Q: What surface of the target does this nanobody cover?

A: The target is a bacterial DUF4258 domain-containing protein. The binder lies across several strands, adjoining loops and part of a helix, where charged and hydrophobic side chains mingle. Every structure and binding outcome here is computed, with nothing measured.

Q: The target sequence is MSRDKKQGHEMGWTTVVWNDDPQDGNIEHVEQHGLTVEEVEHVLSDFDRMEVSRRSGLPIIFGFLPDGRRVAVVIEEFDDSTVYPVTAFEVRV
The starting binder is QVQLVESGGGLVQPGGSLRLSCAASGRLAEIFSKLTMAWFRQAPGQGLEAVATIGAITRWAYYADSVKGRFTISRDNSKNTLYLQMNSLRAEDTAVYYCAAHPGGLGGQDYWGQGTLVTVSS

Computed backbone of the complex, before any changes:
Amino acid sequence: MSRDKKQGHEMGWTTVVWNDDPQDGNIEHVEQHGLTVEEVEHVLSDFDRMEVSRRSGLPIIFGFLPDGRRVAVVIEEFDDSTVYPVTAFEVRV
Amino acid sequence: QVQLVESGGGLVQPGGSLRLSCAASGRLAEIFSKLTMAWFRQAPGQGLEAVATIGAITRWAYYADSVKGRFTISRDNSKNTLYLQMNSLRAEDTAVYYCAAHPGGLGGQDYWGQGTLVTVSS
């Protein structure tokens, strides 16, 4: 897949979908990894690497938070402008 | 006990078509609509390659560049079944094809079928 050639601004996501359902929603999933909605949105807007998740086959992107943490975000896309973060977690550098 | 079972593999000539199916049972059938589902393949002497993935939330499909335009992933949540339509097959598509399910969100165990062999040969 050629996703590793793209940067965040090239993907053009303008809307991030968040679901606050405690069982099926993605807010609970990211917060259990110690990340906030704002931190995930930062990575979605300013990532430096995109790959295929070896676990799920979904796109996975990587970026740095301003505090230096390296974060991965697994995503699904509704369309070219709308993204659903499935989960997010800190990765070791 | 395998909870994902692939079928539809076989021997086909270059340019031919096959349709793979993957039926979920047990626990996976109960949560099928919440699963990210994918097809992976492994050719002899090669690593595992993600071929096509369909998400649980958007049902947007992702494809390896080598299969774009030729393969179509789909799912039928009412039948707990994942499909891969493979058209315009090439010798390089020869591999064991695996169905995989990933419960979204917090992680958890991934599930894999036992694989179905596709051989593309003249």
């Amino acid at each position: 897949m050629s996703r590793d050639k793209k940067q965040g601004h090239e993907m053009g996501w303008t809307t991030v979908v968040w679901n606050d359902d405690p069982q099926d929603g993605n807010i609970e999933h990211v917060e259990q990894h110690g990340l906030t909605v704002e931190e995930v949105e930062h990575v979605l807007s300013d990532f430096d690497r995109m790959e295929v998740s070896r676990r799920s086959g979904l796109p996975i992107i990587f970026g740095f938070l301003p505090d230096g943490r390296r974060v991965a975000v697994v995503i699904e896309e509704f369309d070219d402008s709308t993204v659903y973060p499935v989960t997010a977690f800190e990765v070791r550098v | 006990q395998v909870q994902l079972v692939e079928s539809g593999g076989g021997l086909v000539q270059p340019g031919g078509s096959l349709r793979l199916s993957c039926a979920a049972s047990g626990r996976l059938a109960e949560i099928f609509s919440k699963l990210t589902m994918a097809w992976f393949r492994q050719a002899p002497g090669q690593g595992l390659e993600a071929v096509a993935t369909i998400g649980a939330i958007t049902r947007w499909a992702y494809y390896a560049d080598s299969v774009k335009g030729r393969f179509t992933i789909s799912r039928d949540n009412s039948k707990n079944t994942l499909y891969l339509q493979m058209n315009s097959l090439r010798a390089e598509d020869t591999a064991v094809y695996y169905c995989a399910a990933h419960p979204g969100g917090l992680g958890g165990q991934d599930y894999w079928g036992q694989g179905t062999l596709v051989t593309v040969s003249s």
Numbering runs sequentially along each chain, without an antibody scheme. What happens with p.Thr58Ser in the binder's CDR2?

A: Binder Thr58 lies against target Glu76, Glu77 and Phe78, hydrogen bonding to Glu76 and the Glu77 backbone. Predicted binding is greatly reduced, and no reliable pose emerges. Serine keeps the hydroxyl, so the missing methyl probably matters for packing or for orienting it.

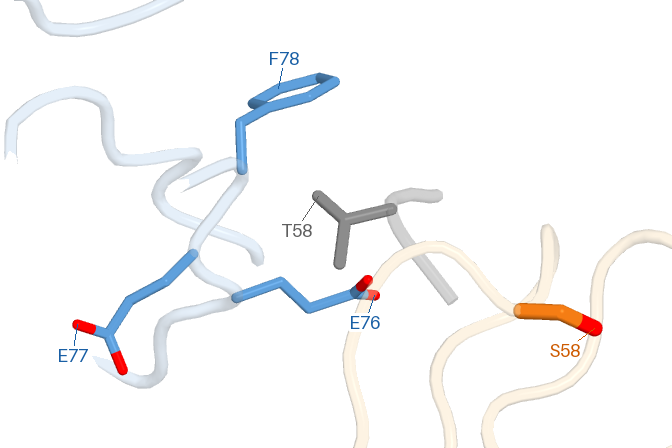
The p.Thr58Ser variant overlaid on the earlier pose, with the old side chain gray, the new orange, and target Glu76, Glu77 and Phe78 blue. Throughout, dashed lines are the polar contacts of just the one model drawn; the text counts only contacts that most of the models share.

Q: What about p.Ile57Leu next door?

A: Binder Ile57 rests on target Glu76, Phe78 and Tyr84, and its backbone hydrogen bonds to Glu76. This edit sharply reduces predicted binding and leaves the placement uncertain. Leucine has the same size but branches differently, suggesting that this strand surface is selective about shape.

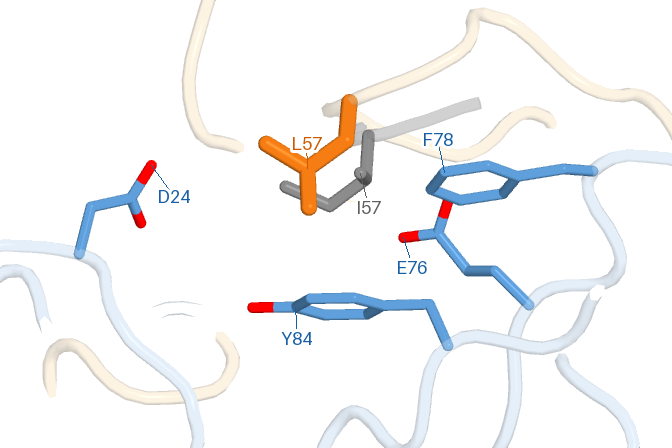
The p.Ile57Leu edit beside target Asp24, Glu76, Phe78 and Tyr84.

Q: And p.Ile57Leu together with p.Tyr62His?

A: Alongside the Ile57 contacts, binder Tyr62 covers target Leu58 and Pro59 and hydrogen bonds to the side chain and backbone of Glu77. Predicted binding is greatly reduced, with no dependable pose. The leucine edit is damaging alone, so histidine's share is unknown.

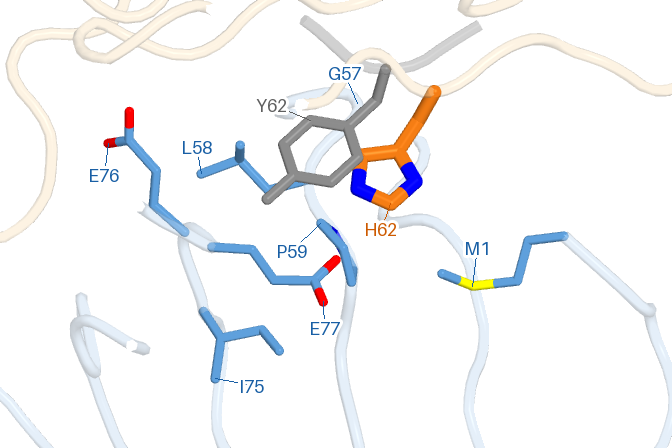
The p.Tyr62His edit near target Leu58, Pro59 and Glu77.

Q: How does p.Tyr62Phe with p.Asp110Tyr fare?

A: Binder Tyr62 bonds to target Glu77, while Asp110 in CDR3 forms a salt bridge with target Arg55. The pair leaves predicted binding much reduced and the pose unresolved. Losing either the hydroxyl or the negative charge could be responsible.

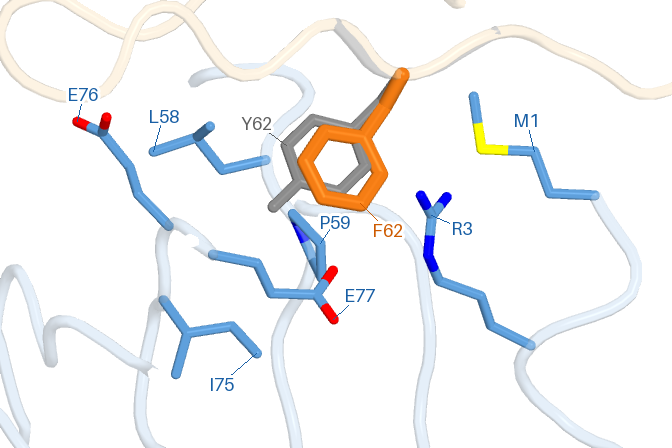
The p.Tyr62Phe edit overlaid on the earlier pose, near target Leu58, Pro59 and Glu77.

Q: What of p.Thr58Ile with p.Gly108Gln?

A: Binder Thr58 hydrogen bonds to target Glu76 and Glu77, and the backbone of binder Gly108 to target Arg55. Predicted binding is severely reduced, without a trustworthy pose. Isoleucine lacks threonine's hydroxyl and glutamine may restrict CDR3, but their effects cannot be separated.

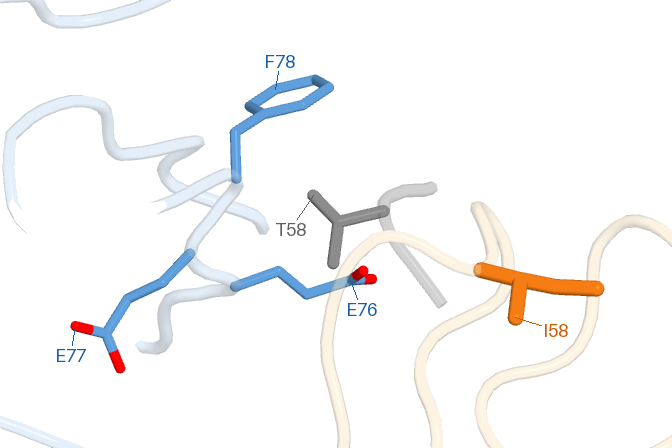
The p.Thr58Ile edit overlaid on the earlier pose, with target Glu76, Glu77 and Phe78.

Q: What does p.Trp60Arg do?

A: Trp60 in CDR2 leans on target Glu77, Phe78 and Asp79. Predicted binding is greatly improved, and this variant becomes the working design. Arginine retains only the Glu77 contact. A flexible, positive side chain plausibly suits this acidic patch better than a bulky ring, although no salt bridge appears.

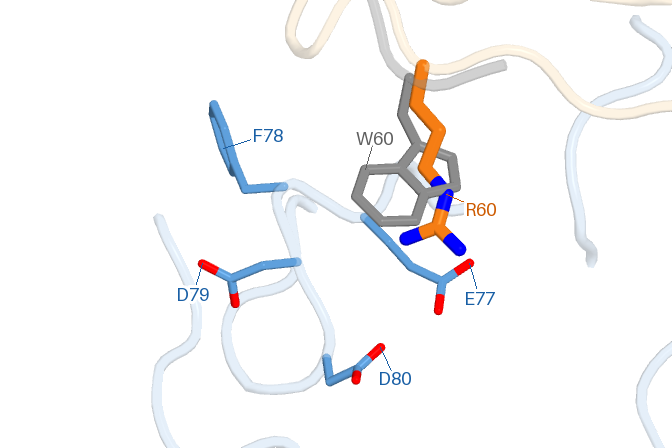
The p.Trp60Arg edit beside target Glu77, Phe78, Asp79 and Asp80.

Q: And p.Gly104Ile with p.Gly105Tyr, in CDR3?

A: Binder Gly104 has no consistent partner, and Gly105 only grazes target His29 and Val86. Together the edits improve predicted binding, so both join the working design. The Ile104 backbone hydrogen bonds to target His29, and Tyr105 meets target Asp24. Added contact or a stiffer loop may help, though neither edit can be credited alone.

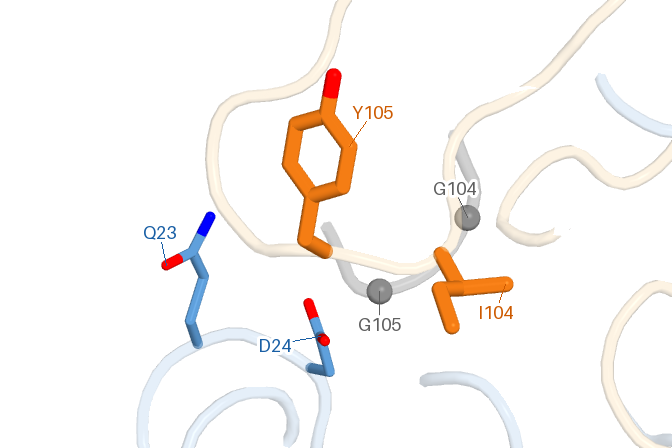
The p.Gly105Tyr and p.Gly104Ile edits near target Gln23 and Asp24, with the old binder overlaid on the new pose.

Q: How does p.Ile57Phe compare with that design?

A: Binder Ile57 still sits against target Glu76, Phe78 and Tyr84. With phenylalanine, predicted binding is greatly reduced. The Phe78 contact disappears, although binder His102 gains a hydrogen bond to the target Arg55 backbone. The flat ring seems to fit less well than isoleucine.

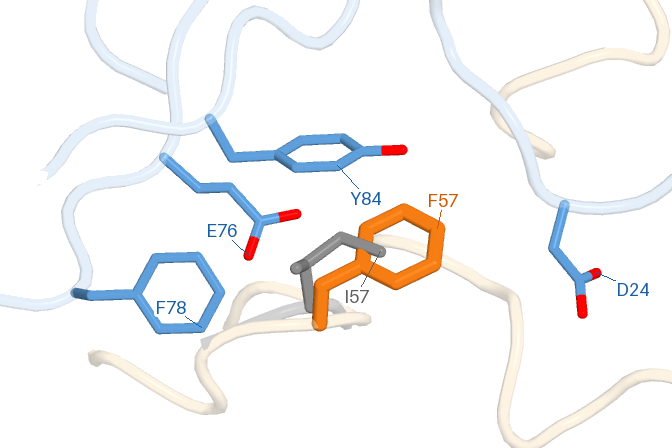
The p.Ile57Phe edit among target Asp24, Glu76, Phe78 and Tyr84.

Q: What comes of p.Arg59Gly with p.Arg60Lys?

A: In CDR2, Arg59 brushes target Glu76 and Arg60 contacts target Glu77. Predicted binding is improved, and the working design takes both edits. Gly59 and Lys60 make much the same contacts as their predecessors, so the contacts do not explain the gain.

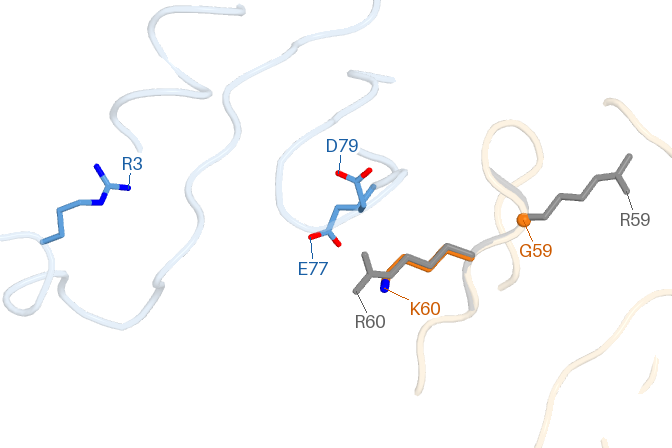
The p.Arg60Lys and p.Arg59Gly edits near target Arg3, Glu77 and Asp79.

Q: Suppose p.Tyr62Lys is combined with p.His102Asp?

A: Binder Tyr62 spans target Leu58, Pro59 and Glu77, while His102 in CDR3 touches target Arg55 and Ser56. Predicted binding is strongly reduced. Two salt bridges form, from Lys62 to target Glu77 and from Asp102 to target Arg55, but position 62 loses its Leu58 contact and its bond to the Glu77 backbone. New charge pairs may not repay the loss of a fitted ring.

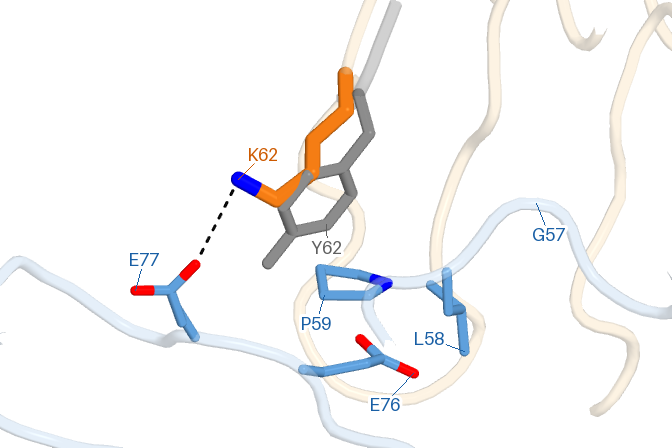
The p.Tyr62Lys edit beside target Leu58, Pro59 and Glu77.

Q: What about p.Thr58Arg with p.Asp110Glu?

A: Binder Thr58 nestles against target Glu76, Glu77 and Phe78, and binder Asp110 pairs with target Arg55. This variant shows greatly reduced predicted binding. Glu110 preserves the salt bridge, whereas Arg58 keeps only its backbone bond to Glu76 and its Phe78 contact. That points toward the loss of threonine, without isolating it.

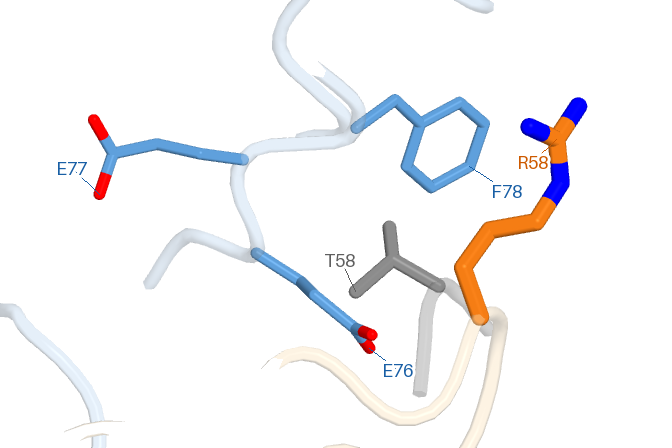
The p.Thr58Arg edit against target Glu76, Glu77 and Phe78.

Q: And p.Ile57Arg?

A: Binder Ile57 offers a compact hydrocarbon surface to target Glu76, Phe78 and Tyr84. Arginine reduces predicted binding by a wide margin. It adds hydrogen bonds to target Tyr84 and the Asp24 backbone but leaves Phe78, and CDR3 loses backbone bonds to target His29 and Gln23. The long, charged side chain may disturb the seating of both loops.

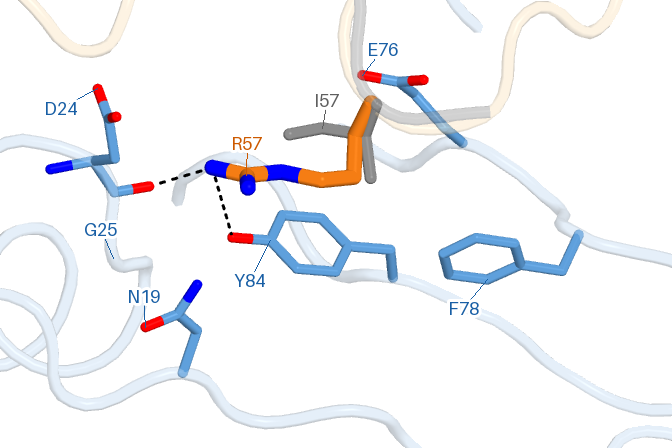
The p.Ile57Arg edit near target Asp24, Glu76, Phe78 and Tyr84.

Q: How does p.Lys34Arg with p.Ile57Phe turn out?

A: Lys34 in CDR1 makes a salt bridge with target Asp24, and binder Ile57 occupies the patch around target Phe78. Predicted binding is greatly reduced. Arg34 scarcely reaches Asp24, Phe57 trades Phe78 for target Val86, and the same two CDR3 backbone bonds vanish. Both edits could contribute.

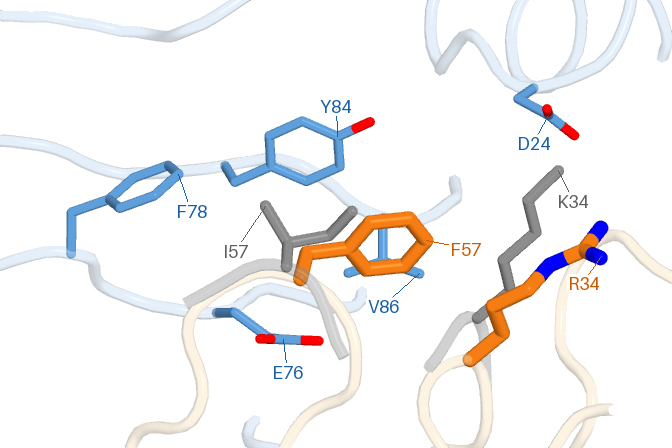
The p.Ile57Phe and p.Lys34Arg edits with target Asp24, Phe78, Tyr84 and Val86.

Q: What happens with p.Asp110Arg?

A: Binder Asp110 lies against target Arg55 and pairs with its charge. Reversing that charge leaves predicted binding sharply reduced. Arg110 still touches Arg55 and bonds to the target Arg54 backbone, but the salt bridge is gone, and binder His102 loses its packing on target Arg55 and Ser56. Repulsion from this basic loop is a likely cause.

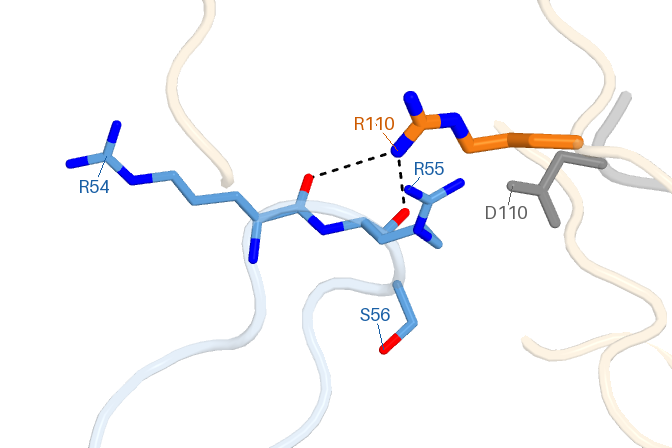
The p.Asp110Arg edit beside target Arg54, Arg55 and Ser56.

Q: And p.Ile57Leu with p.Ile104Ala?

A: Binder Ile57 contacts target Glu76, Phe78 and Tyr84, while the binder's Ile104 backbone bonds to target His29. Here predicted binding is greatly reduced. Leu57 keeps its backbone bond to Glu76 but stops packing against it, and Ala104 loses the His29 bond, merely skimming target Val86. This fits leucine's earlier result, leaving alanine's contribution uncertain.

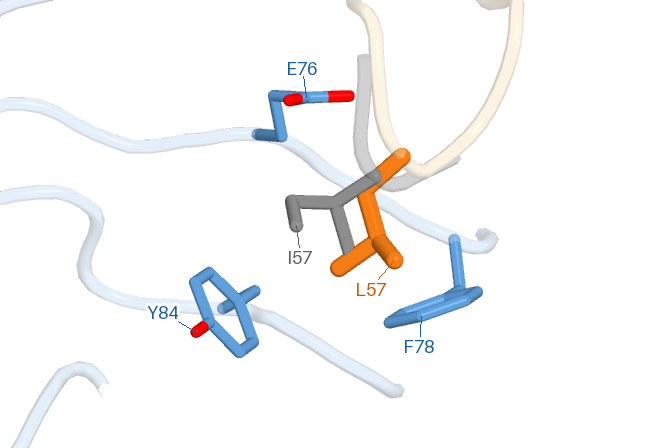
The p.Ile57Leu edit against target Glu76, Phe78 and Tyr84.

Q: What does p.Ile57Phe do alone, now that the binder carries Gly59 and Lys60?

A: Binder Ile57 starts with the same three partners. Predicted binding is reduced. Phe57 again exchanges target Phe78 for Val86, and CDR3 loses backbone bonds to target His29 and Gln23, consistent with a poorer fit. The drop is milder than with p.Lys34Arg included, suggesting that edit has its own cost.

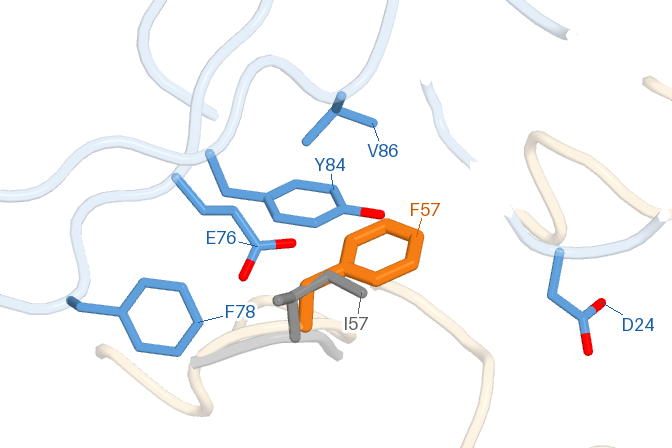
The p.Ile57Phe edit near target Glu76, Phe78, Tyr84 and Val86.

Q: What about p.Thr36Ala with p.Ile57Tyr?

A: Thr36 in CDR1 touches target Leu58, and binder Ile57 meets target Glu76, Phe78 and Tyr84. The combination greatly reduces predicted binding. Ala36 still reaches Leu58, but Tyr57 misses Phe78 and binder Ile104 loses its bond to target His29. The resemblance to phenylalanine suggests the ring is at least partly responsible.

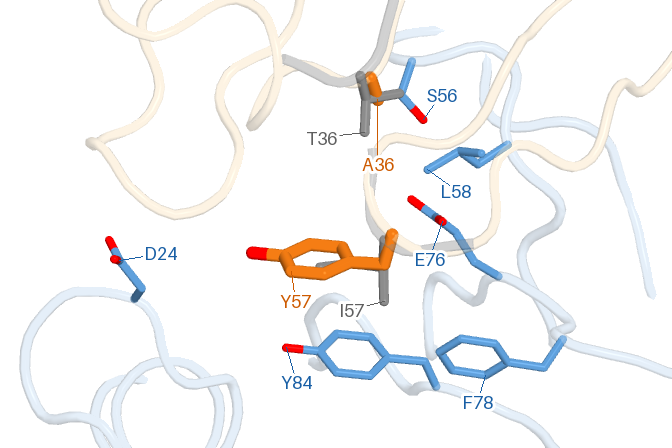
The p.Ile57Tyr and p.Thr36Ala edits with target Leu58, Glu76, Phe78 and Tyr84.

Q: How does p.Gly55His fare?

A: Gly55 in CDR2 makes only glancing contact with target Leu58 and Glu76. Predicted binding is severely reduced, and the binder cannot be placed reliably. There may be no room for a side chain, or the loop may need glycine's flexibility.

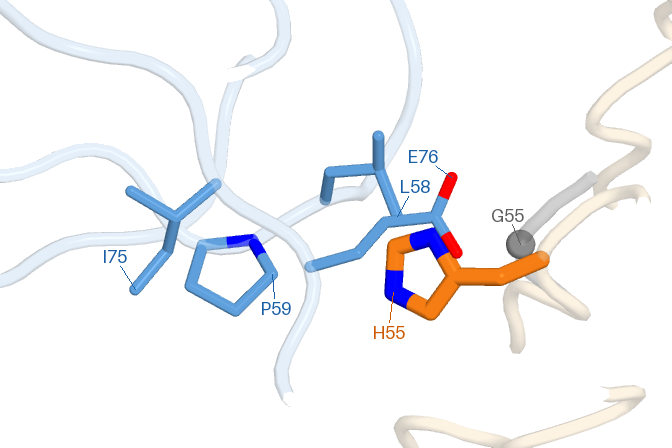
The p.Gly55His variant overlaid on the earlier pose, near target Leu58, Pro59, Ile75 and Glu76.

Q: And p.Thr53Leu with p.Ala56Asn?

A: Binder Thr53 sits on target Gly57 and Leu58, hydrogen bonding to the Gly57 backbone, while the backbone of binder Ala56 bonds to target Glu76. Predicted binding is greatly reduced, with no convincing pose. Both edits add bulk and leucine removes a hydroxyl, so crowding or a lost bond could explain it.

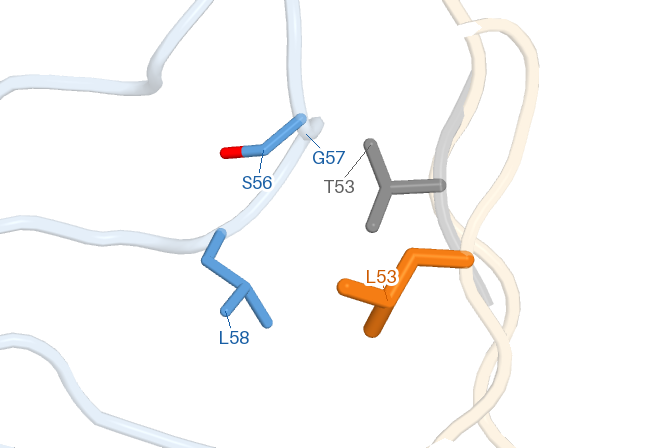
The p.Thr53Leu edit beside target Ser56, Gly57 and Leu58.

Q: Which design ranks highest overall?

A: It is the working design carrying p.Arg59Gly, p.Trp60Lys, p.Gly104Ile and p.Gly105Tyr. Its predicted binding is greatly improved over the start, and its interface is modelled with confidence.
Its sequence is QVQLVESGGGLVQPGGSLRLSCAASGRLAEIFSKLTMAWFRQAPGQGLEAVATIGAITGKAYYADSVKGRFTISRDNSKNTLYLQMNSLRAEDTAVYYCAAHPIYLGGQDYWGQGTLVTVSS

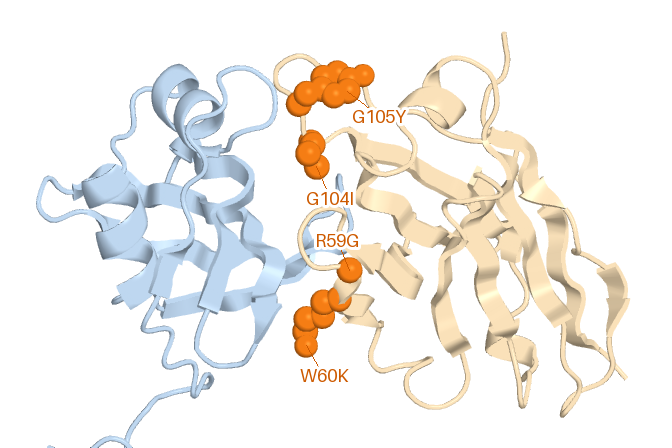
The whole final complex, with the target pale blue, the binder pale orange and side chains that differ from the start as orange spheres.

Q: What does this target want from a binder?

A: The predictions favor a closely fitted CDR2 against the strand bearing target Glu76, Glu77 and Phe78. On the binder, that means isoleucine's particular branching at 57, threonine's hydroxyl and methyl at 58, and glycine at 55. A flexible, positive residue suits position 60, with lysine beside Gly59 ranking best. Binder Tyr62 and Thr53 combine packing with hydrogen bonds, though the evidence for them comes from paired edits.

Around that core, the predictions favor complementary charges, with binder Lys34 facing target Asp24 and binder Asp110 facing target Arg55. They also favor Ile104 and Tyr105 together in CDR3, where the backbones of binder Ile104 and Leu106 engage target His29 and Gln23. The things to avoid on the binder are leucine, aromatic rings or arginine at 57, bulk at 55, tryptophan at 60, positive charge at 110, and giving up close packing just to add a hydrogen bond or salt bridge.